Fitting a helical minibinder to 8-oxo-dGTP diphosphatase

A protein surface that mixes charges, hydroxyl groups and hydrophobic side chains poses a difficult chemical problem. A binder has to cover the nonpolar parts while repaying any polar group that it takes away from water. The site studied here, on 8-oxo-dGTP diphosphatase from Desulfovibrionaceae, offered such a mixture across strands, loops and a helical stretch. Every structure and outcome below came from computation, and nothing was measured in an assay.

The target sequence: MLHHNEYTNPLNVVCGILWRNERFLATQRPVNQSHAGYWEFPGGKVELGETLHIALKRELKEELGTTIFSPTFYCKINHNYGVTPLLIHFFQITVFEGEPTPLEGQTLSWITPKEANNLQFLEADKFLLQQLQQR

The starting binder, an 83-residue design with three helices: RRELSPAEEEALLERAGNTPLARLYREVRAEFHARLEEMERQVEEARERGDEEEARRIHREMERLLEILREILAELRRRIAAQ

In silico complex, binder last:
């Protein structure tokens, strides 16, 4: 009979793993945001009424100017920042058009999964990075 | 040659104006995008019916189509720049 009175709905986040050969696109947070200087995957929160794919297309167009096609689900990661759990959905993307451009002040880098060990990634992304390194 | 950003691409086409090469560039890009969007719907349909093998097959064809588009657009960009 455990009834969770908070009725907390997890926030859904979508992230894209854009592949160019053996390298994926990592983005570094600009100095005027929380966790400034940390590396992450491009993406963002799913908005009301959006499917995961619609949100992913919107976020990557807004952040990078890139049009993507046929994203493929890779994994989902639960990450709890205390109050509201996040569900982070990672999609692999090999079909995209328009060179990614830092439209939100971020720094872009194409790196191999191994090179990612030299960069400080958000904690939520560390499990994903381990998965990519096993390929 | 490197792929252009959307802003760089638009600037190139704006400078070229309404020439036959600039029109061809836009038409080819639009046609390939429409085909990729249709193939994306086909992947979604295959996944909905549980046919993952067909979904993967179509996805691989989309990758090939994108490679072809990139080569065509790179050639057209060279010709536009040479005007």
């Amino acid at each position: 009979m455990l009834h969770h009175n908070e009725y907390t709905n997890p926030l859904n986040v979508v992230c894209g793993i854009l592949w160019r050969n053996e390298r994926f696109l990592a983005t570094q947070r600009p100095v005027n945001q929380s966790h400034a200087g940390y590396w992450e995957f491009p993406g963002g929160k799913v908005e009301l009424g959006e499917t995961l794919h619609i949100a992913l297309k919107r976020e990557l167009k807004e952040e990078l100017g890139t049009t993507i096609f046929s994203p493929t689900f890779y994994c989902k990661i639960n990450h709890n920042y205390g109050v509201t759990p996040l569900l982070i959905h990672f999609f692999q993307i090999t079909v995209f058009e328009g060179e990614p451009t830092p439209l939100e002040g971020q720094t872009l880098s194409w790196i191999t999964p191994k090179e990612a060990n030299n960069l400080q990634f958000l904690e939520a992304d560390k499990f994903l990075l381990q998965q990519l390194q096993q390929r | 040659r490197r792929e252009l950003s959307p802003a760089e691409e638009e600037a190139l086409l704006e400078r070229a104006g309404n020439t036959p090469l600039a029109r061809l560039y836009r038409e080819v890009r639009a046609e390939f995008h429409a085909r990729l969007e249709e193939m994306e719907r086909q992947v979604e349909e295959a996944r909905e019916r549980g046919d993952e093998e067909e979904a993967r097959r179509i996805h691989r064809e989309m990758e090939r189509l994108l490679e072809i588009l990139r080569e065509i657009l790179a050639e057209l960009r060279r010709r536009i720049a040479a005007q």

Each variant was built on, and compared with, the current lead, which at first was the starting design.

The swap L66E, in the binder's third helix, ranked far lower. Leucine had packed against target V95, F96 and E97, whereas the glutamate variant could not be placed on the target with confidence. A carboxylate here would probably lose water beside nonpolar groups and face another acid in E97. The starting design remained the current lead.

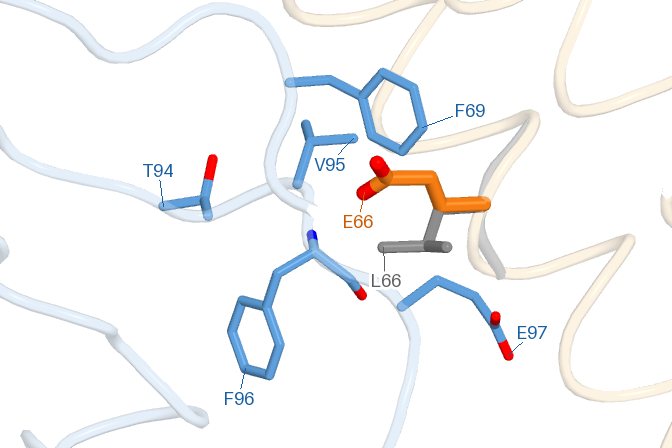
L66E laid onto the earlier design's pose, with the old side chain gray, the new one orange, and target F69 and T94 to E97 blue. Only one of the repeated predictions is pictured each time, with dashes for its possible hydrogen bonds; the description keeps to bonds found in a majority of the models.

With E37F, in the second helix, predicted affinity was essentially unchanged. Glutamate had rested against target F69, but the new ring only grazed it, and binder R29 lost its salt bridge to target E97. Having an aromatic neighbor evidently did not guarantee stacking, and the swap was not kept.

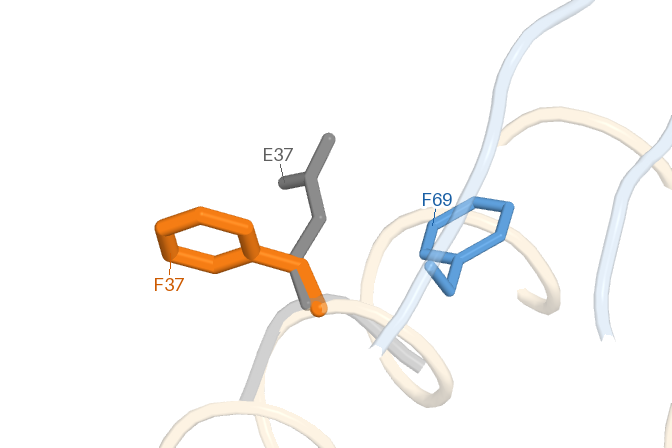
E37F beside target F69.

V43M, in the same helix, caused a large decrease in predicted affinity and was dropped. Methionine packed against target S70, which valine had only brushed. However, binder H59 lost its hydrogen bond to that serine, and the bridge from binder R29 to target E97 disappeared. The longer side chain may have crowded an existing polar arrangement.

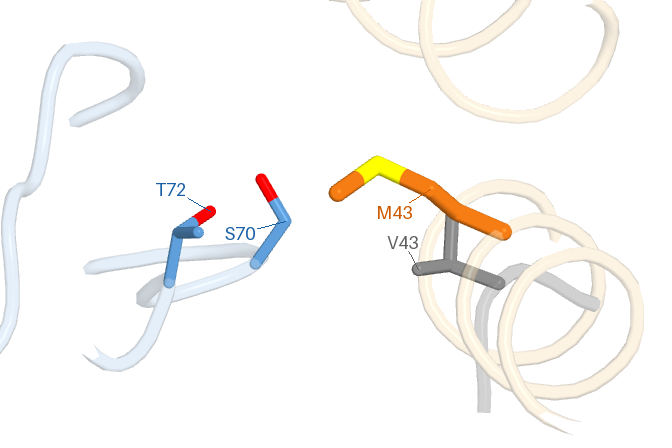
V43M with target S70 and T72.

Together, E3H in the binder's opening loop and P6Q in its first helix ranked higher, and this variant became the current lead. E3 had hydrogen-bonded to the backbone of target G98 but lay near the like charge of E97; histidine instead packed against target R20 and E99. Glutamine kept proline's packing on target G65 and G98 and added hydrogen bonds to the backbone of L64, G65 and E99. Less repulsion or better hydrogen bonding could explain the gain, and neither swap could be credited alone.

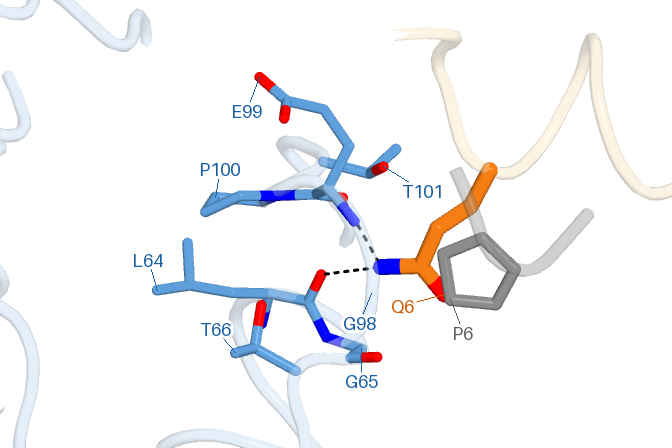
P6Q with target L64 to T66 and G98 to T101.

The pair E44L and M62Y, in the second and third helices, ranked far lower. Binder E44 had scarcely reached target H53, while M62 had lain against target S70 and V95. The variant had no reliable docked position and was discarded. A rigid ring might fit poorly where flexible methionine had been, though E44L could also have been responsible.

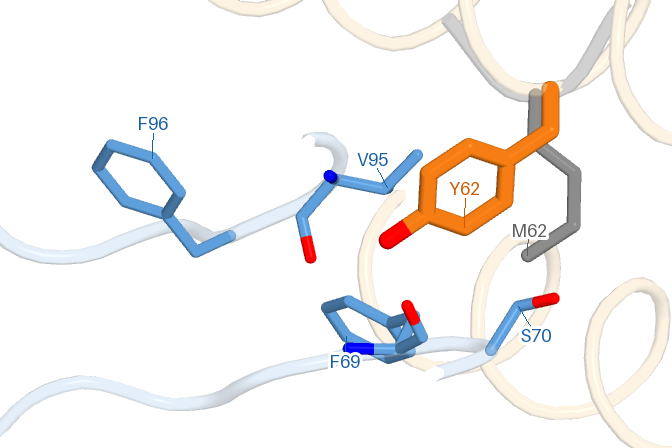
M62Y laid onto the earlier design's pose, with target F69, S70, V95 and F96.

Predicted affinity increased with L73K, in the third helix. Leucine had made only glancing contact with target E97, and lysine formed a salt bridge with it, a plausible source of the gain. Elsewhere, binder L4 regained a backbone hydrogen bond with target E99, and binder Q6 traded its contacts with target L64 and G65 for a hydrogen bond to K61. This variant became the current lead.

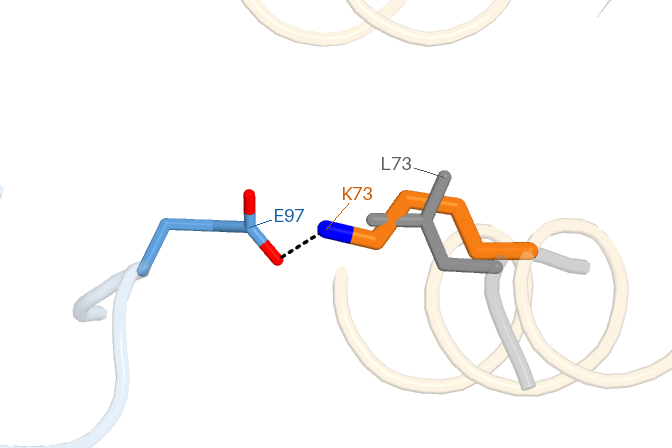
L73K beside target E97.

M62L was expected to hurt binding and was not adopted. Methionine had packed on target S70, while leucine only skimmed S70 and V95. Both are hydrophobic, so the loss probably reflected shape: branched leucine lacks methionine's reach and flexibility.

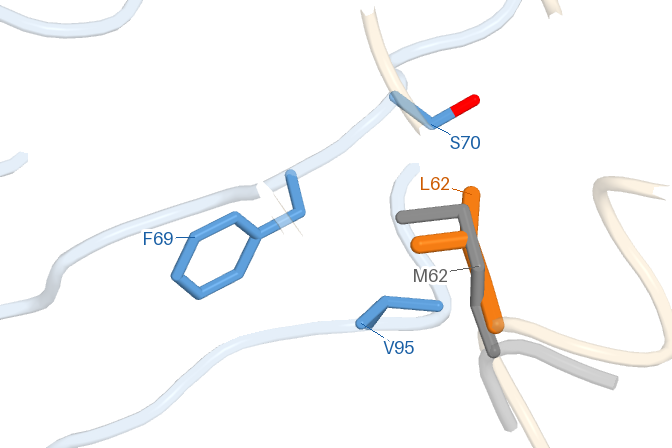
M62L with target F69, S70 and V95.

The third-helix swap I72L ranked far lower, leaving the current lead in place. Neither residue touched the target consistently, so direct contacts did not explain the result. Binder H3 lost its packing on target R20, binder L4 lost its backbone bond to target E99, and binder H59 shifted its packing from target S70 to V95. Altered packing within the binder may have spread to the interface.

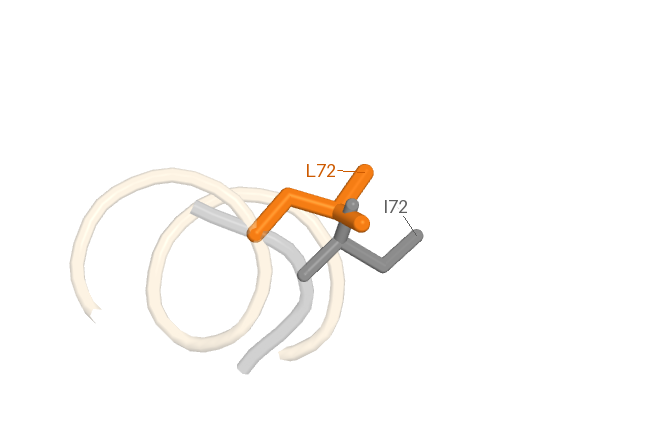
I72L, with no target residue close enough to be drawn.

Q6A left predicted affinity about where it was. Alanine gave up the hydrogen bond to target K61 and sat only lightly against target G65, G98 and E99. That bond therefore seemed to be worth little, perhaps because water could replace it. The current lead kept its glutamine.

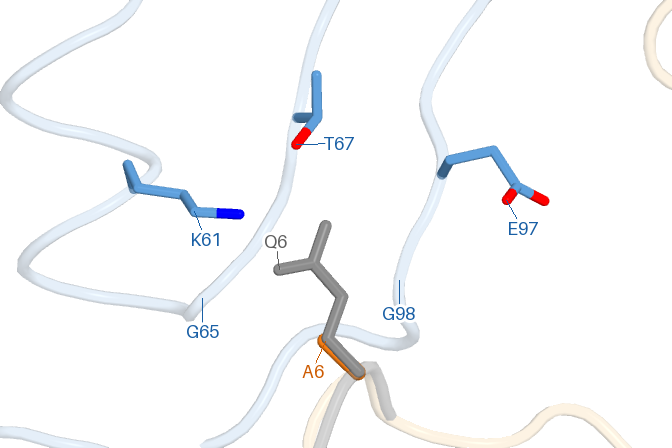
Q6A with target K61, G65, T67, E97 and G98.

Combining L4E with E37I lowered predicted affinity sharply. In the binder's opening loop, the backbone hydrogen bond to target E99 gave way to a faint contact, and isoleucine at binder position 37 only grazed target F69, where glutamate had packed. Binder H59 and M62 gained packing on target V95 and F69, respectively. An acid near E99 was a plausible liability, but the swaps could not be separated, and neither was kept.

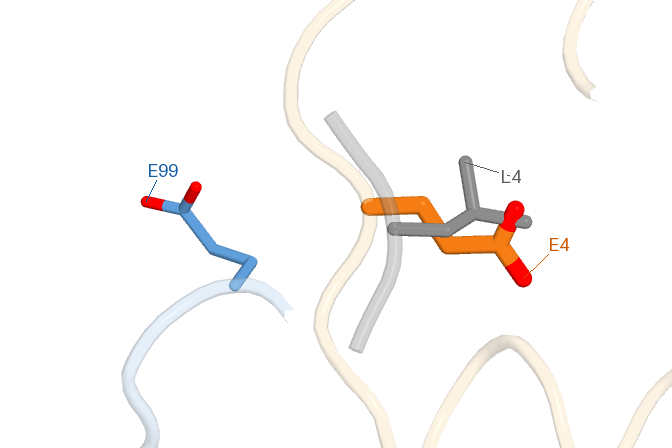
L4E beside target E99.

K73E was expected to hurt binding severely and was set aside. The salt bridge to target E97 vanished, glutamate found no stable partner, and binder H33 and L66 stopped packing on E97 as well. Along with the earlier gain from lysine, this suggested that the target's acid favored a positive neighbor here.

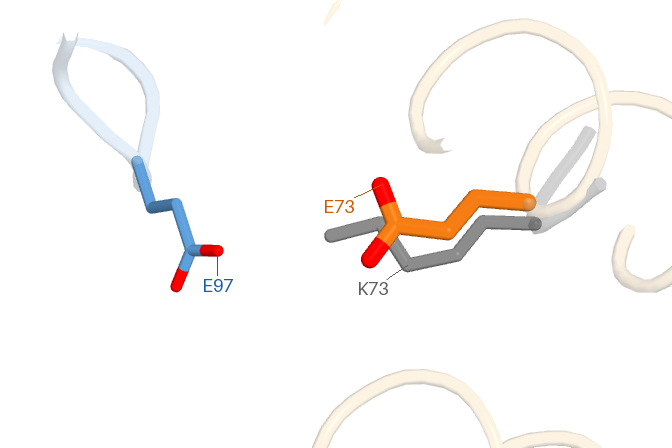
K73E beside target E97.

The single swap L4A ranked lower, so leucine stayed. The backbone hydrogen bond with target E99 was lost, and alanine had no lasting target contact. Alanine has the same backbone groups, so leucine's side chain probably helped to hold the loop in position, a job that glutamate may also have done poorly.

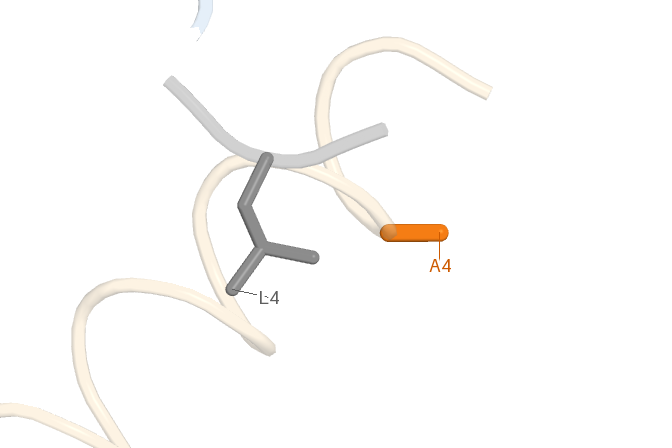
L4A, with the old binder laid onto the new pose and no target residue near enough to draw.

Predicted affinity fell steeply when L36I was paired with K73R. The swapped residues kept their contacts: isoleucine packed on target F69, and arginine bridged to target E97. However, binder H33 and E37 both lost their packing on F69. Isoleucine's branching near the backbone might have disturbed the second helix, or arginine's bulkier tip might have shifted the fit. The cause stayed unresolved, and neither swap was carried forward.

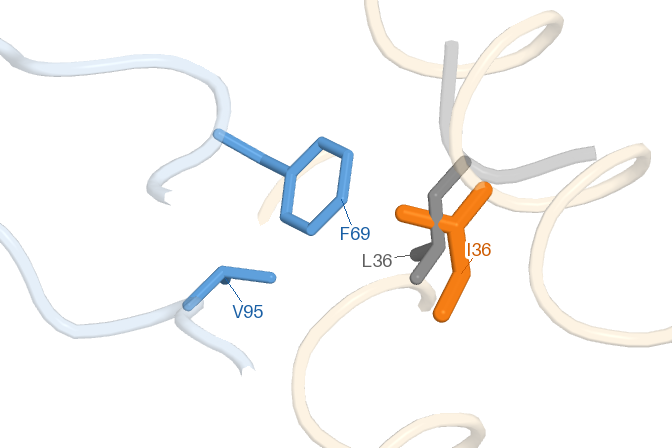
L36I with target F69 and V95.

H59Y, in the third helix, ranked far below the current lead and was dropped. Histidine had hydrogen-bonded to target S70 and T94. Tyrosine bonded to the side chain and backbone of T94 and packed on S70 and V95, but lost the bond to S70. Binder M62 and E63 gained packing, while binder R70 lost its hydrogen bond to the backbone of target F96. The larger ring may have displaced the helix, at a cost that extra contact could not repay.

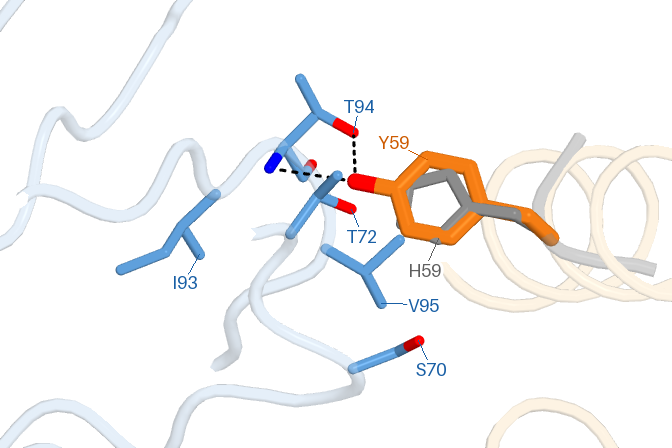
H59Y with target S70, T72 and I93 to V95.

A large drop in predicted affinity followed M62K, which was also discarded. Methionine's packing on target S70 gave way to a model with no trustworthy placement. Lysine is long and flexible too, but its charge would probably be costly to bury near target F69 and V95. Taken with the leucine and tyrosine variants, this pointed to a need for a slender, uncharged side chain.

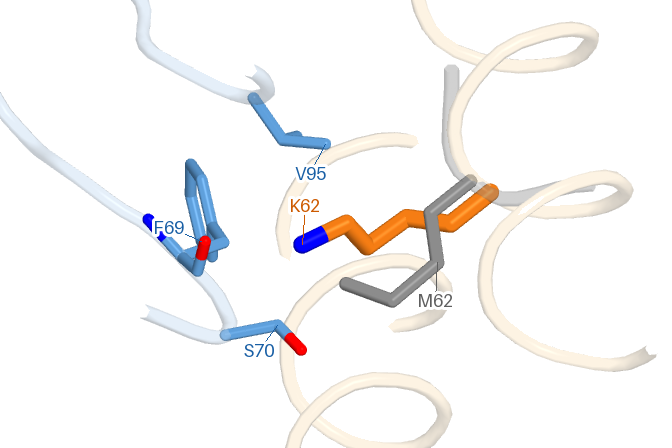
M62K laid onto the earlier design's pose, with target F69, S70 and V95.

L69I, in the third helix, ranked about level with the current lead and was not retained. Isoleucine touched target E97 more lightly than leucine had, binder H33 stopped packing on E97, and binder E37 came away from target F69. Binder E9 also ceased to lie near the like charge of E97, which may have offset those losses.

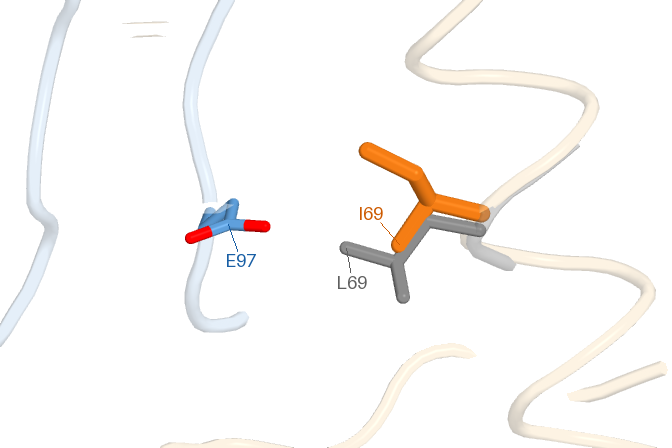
L69I beside target E97.

H3L was expected to help binding, and it became the current lead. Histidine had packed against target R20 and E99; leucine lay against F96, G98 and E99. Binder R70 also left the like charge of target R20 and gained a salt bridge with target E97. A nonpolar side chain probably suited the F96 ring better than histidine or the original glutamate, although the new bridge may have contributed.

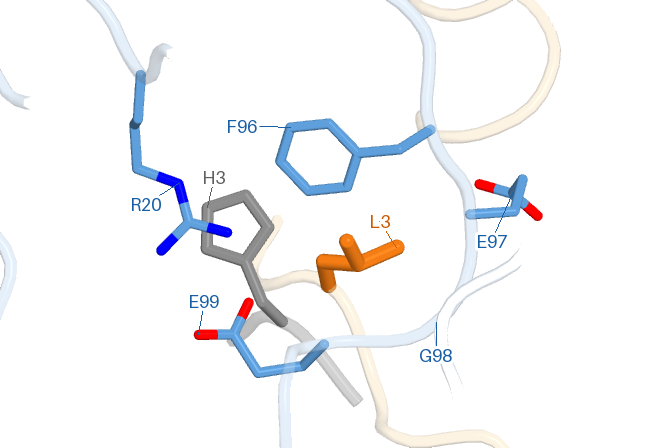
H3L with target R20 and F96 to E99.

R47K, in the second helix, ranked far lower and was not kept. Arginine had both hydrogen-bonded to and packed on target T72, while lysine merely brushed target P71. The charge was unchanged, so arginine's reach and flat, hydrogen-bonding guanidinium group were probably what mattered.

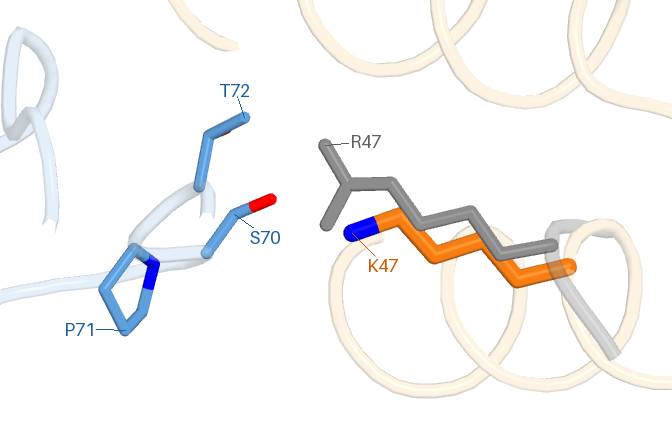
R47K with target S70, P71 and T72.

The best design overall differed from the start by E3L, P6Q and L73K. It ranked far higher than the starting binder, and its interface was predicted with confidence.

Its sequence: RRLLSQAEEEALLERAGNTPLARLYREVRAEFHARLEEMERQVEEARERGDEEEARRIHREMERLLEILREIKAELRRRIAAQ

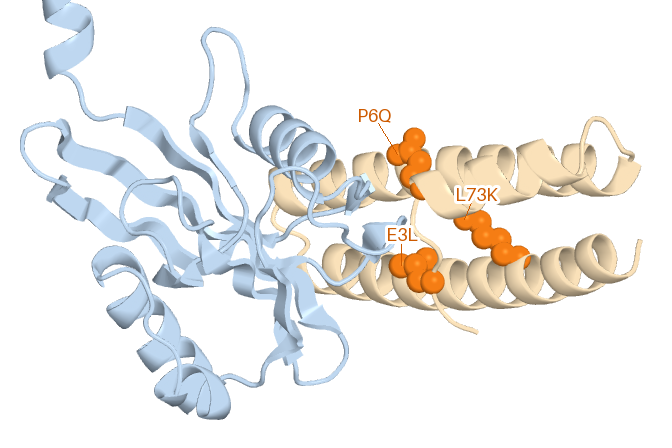
The whole final complex, with the target pale blue, the binder pale orange, and side chains that differ from the start as orange spheres.

The predictions favored a binder that covered the target's nonpolar patches with well-fitting side chains: leucine at binder position 66 against target V95 to E97, leucine at 3 against target F96, and methionine at 62 beside target S70. Leucine at 4 appeared to support the backbone pairing with target E99. Target E97 was best met by positive charge, from binder K73 and R70, while target S70, T94 and T72 favored the particular hydrogen-bonding shapes of binder H59 and R47. Binder H33 and L36 on target F69, and binder E40 bridging to target K57, persisted but were never tested alone.

Binder positions 6, 37 and 69 each tolerated a swap without gaining from it. The predictions argued against acids at 66 or 73, lysine at 62, and larger side chains at 43 or 59. They also warned against assuming that a conservative swap was safe, since R47K and I72L both carried large predicted costs.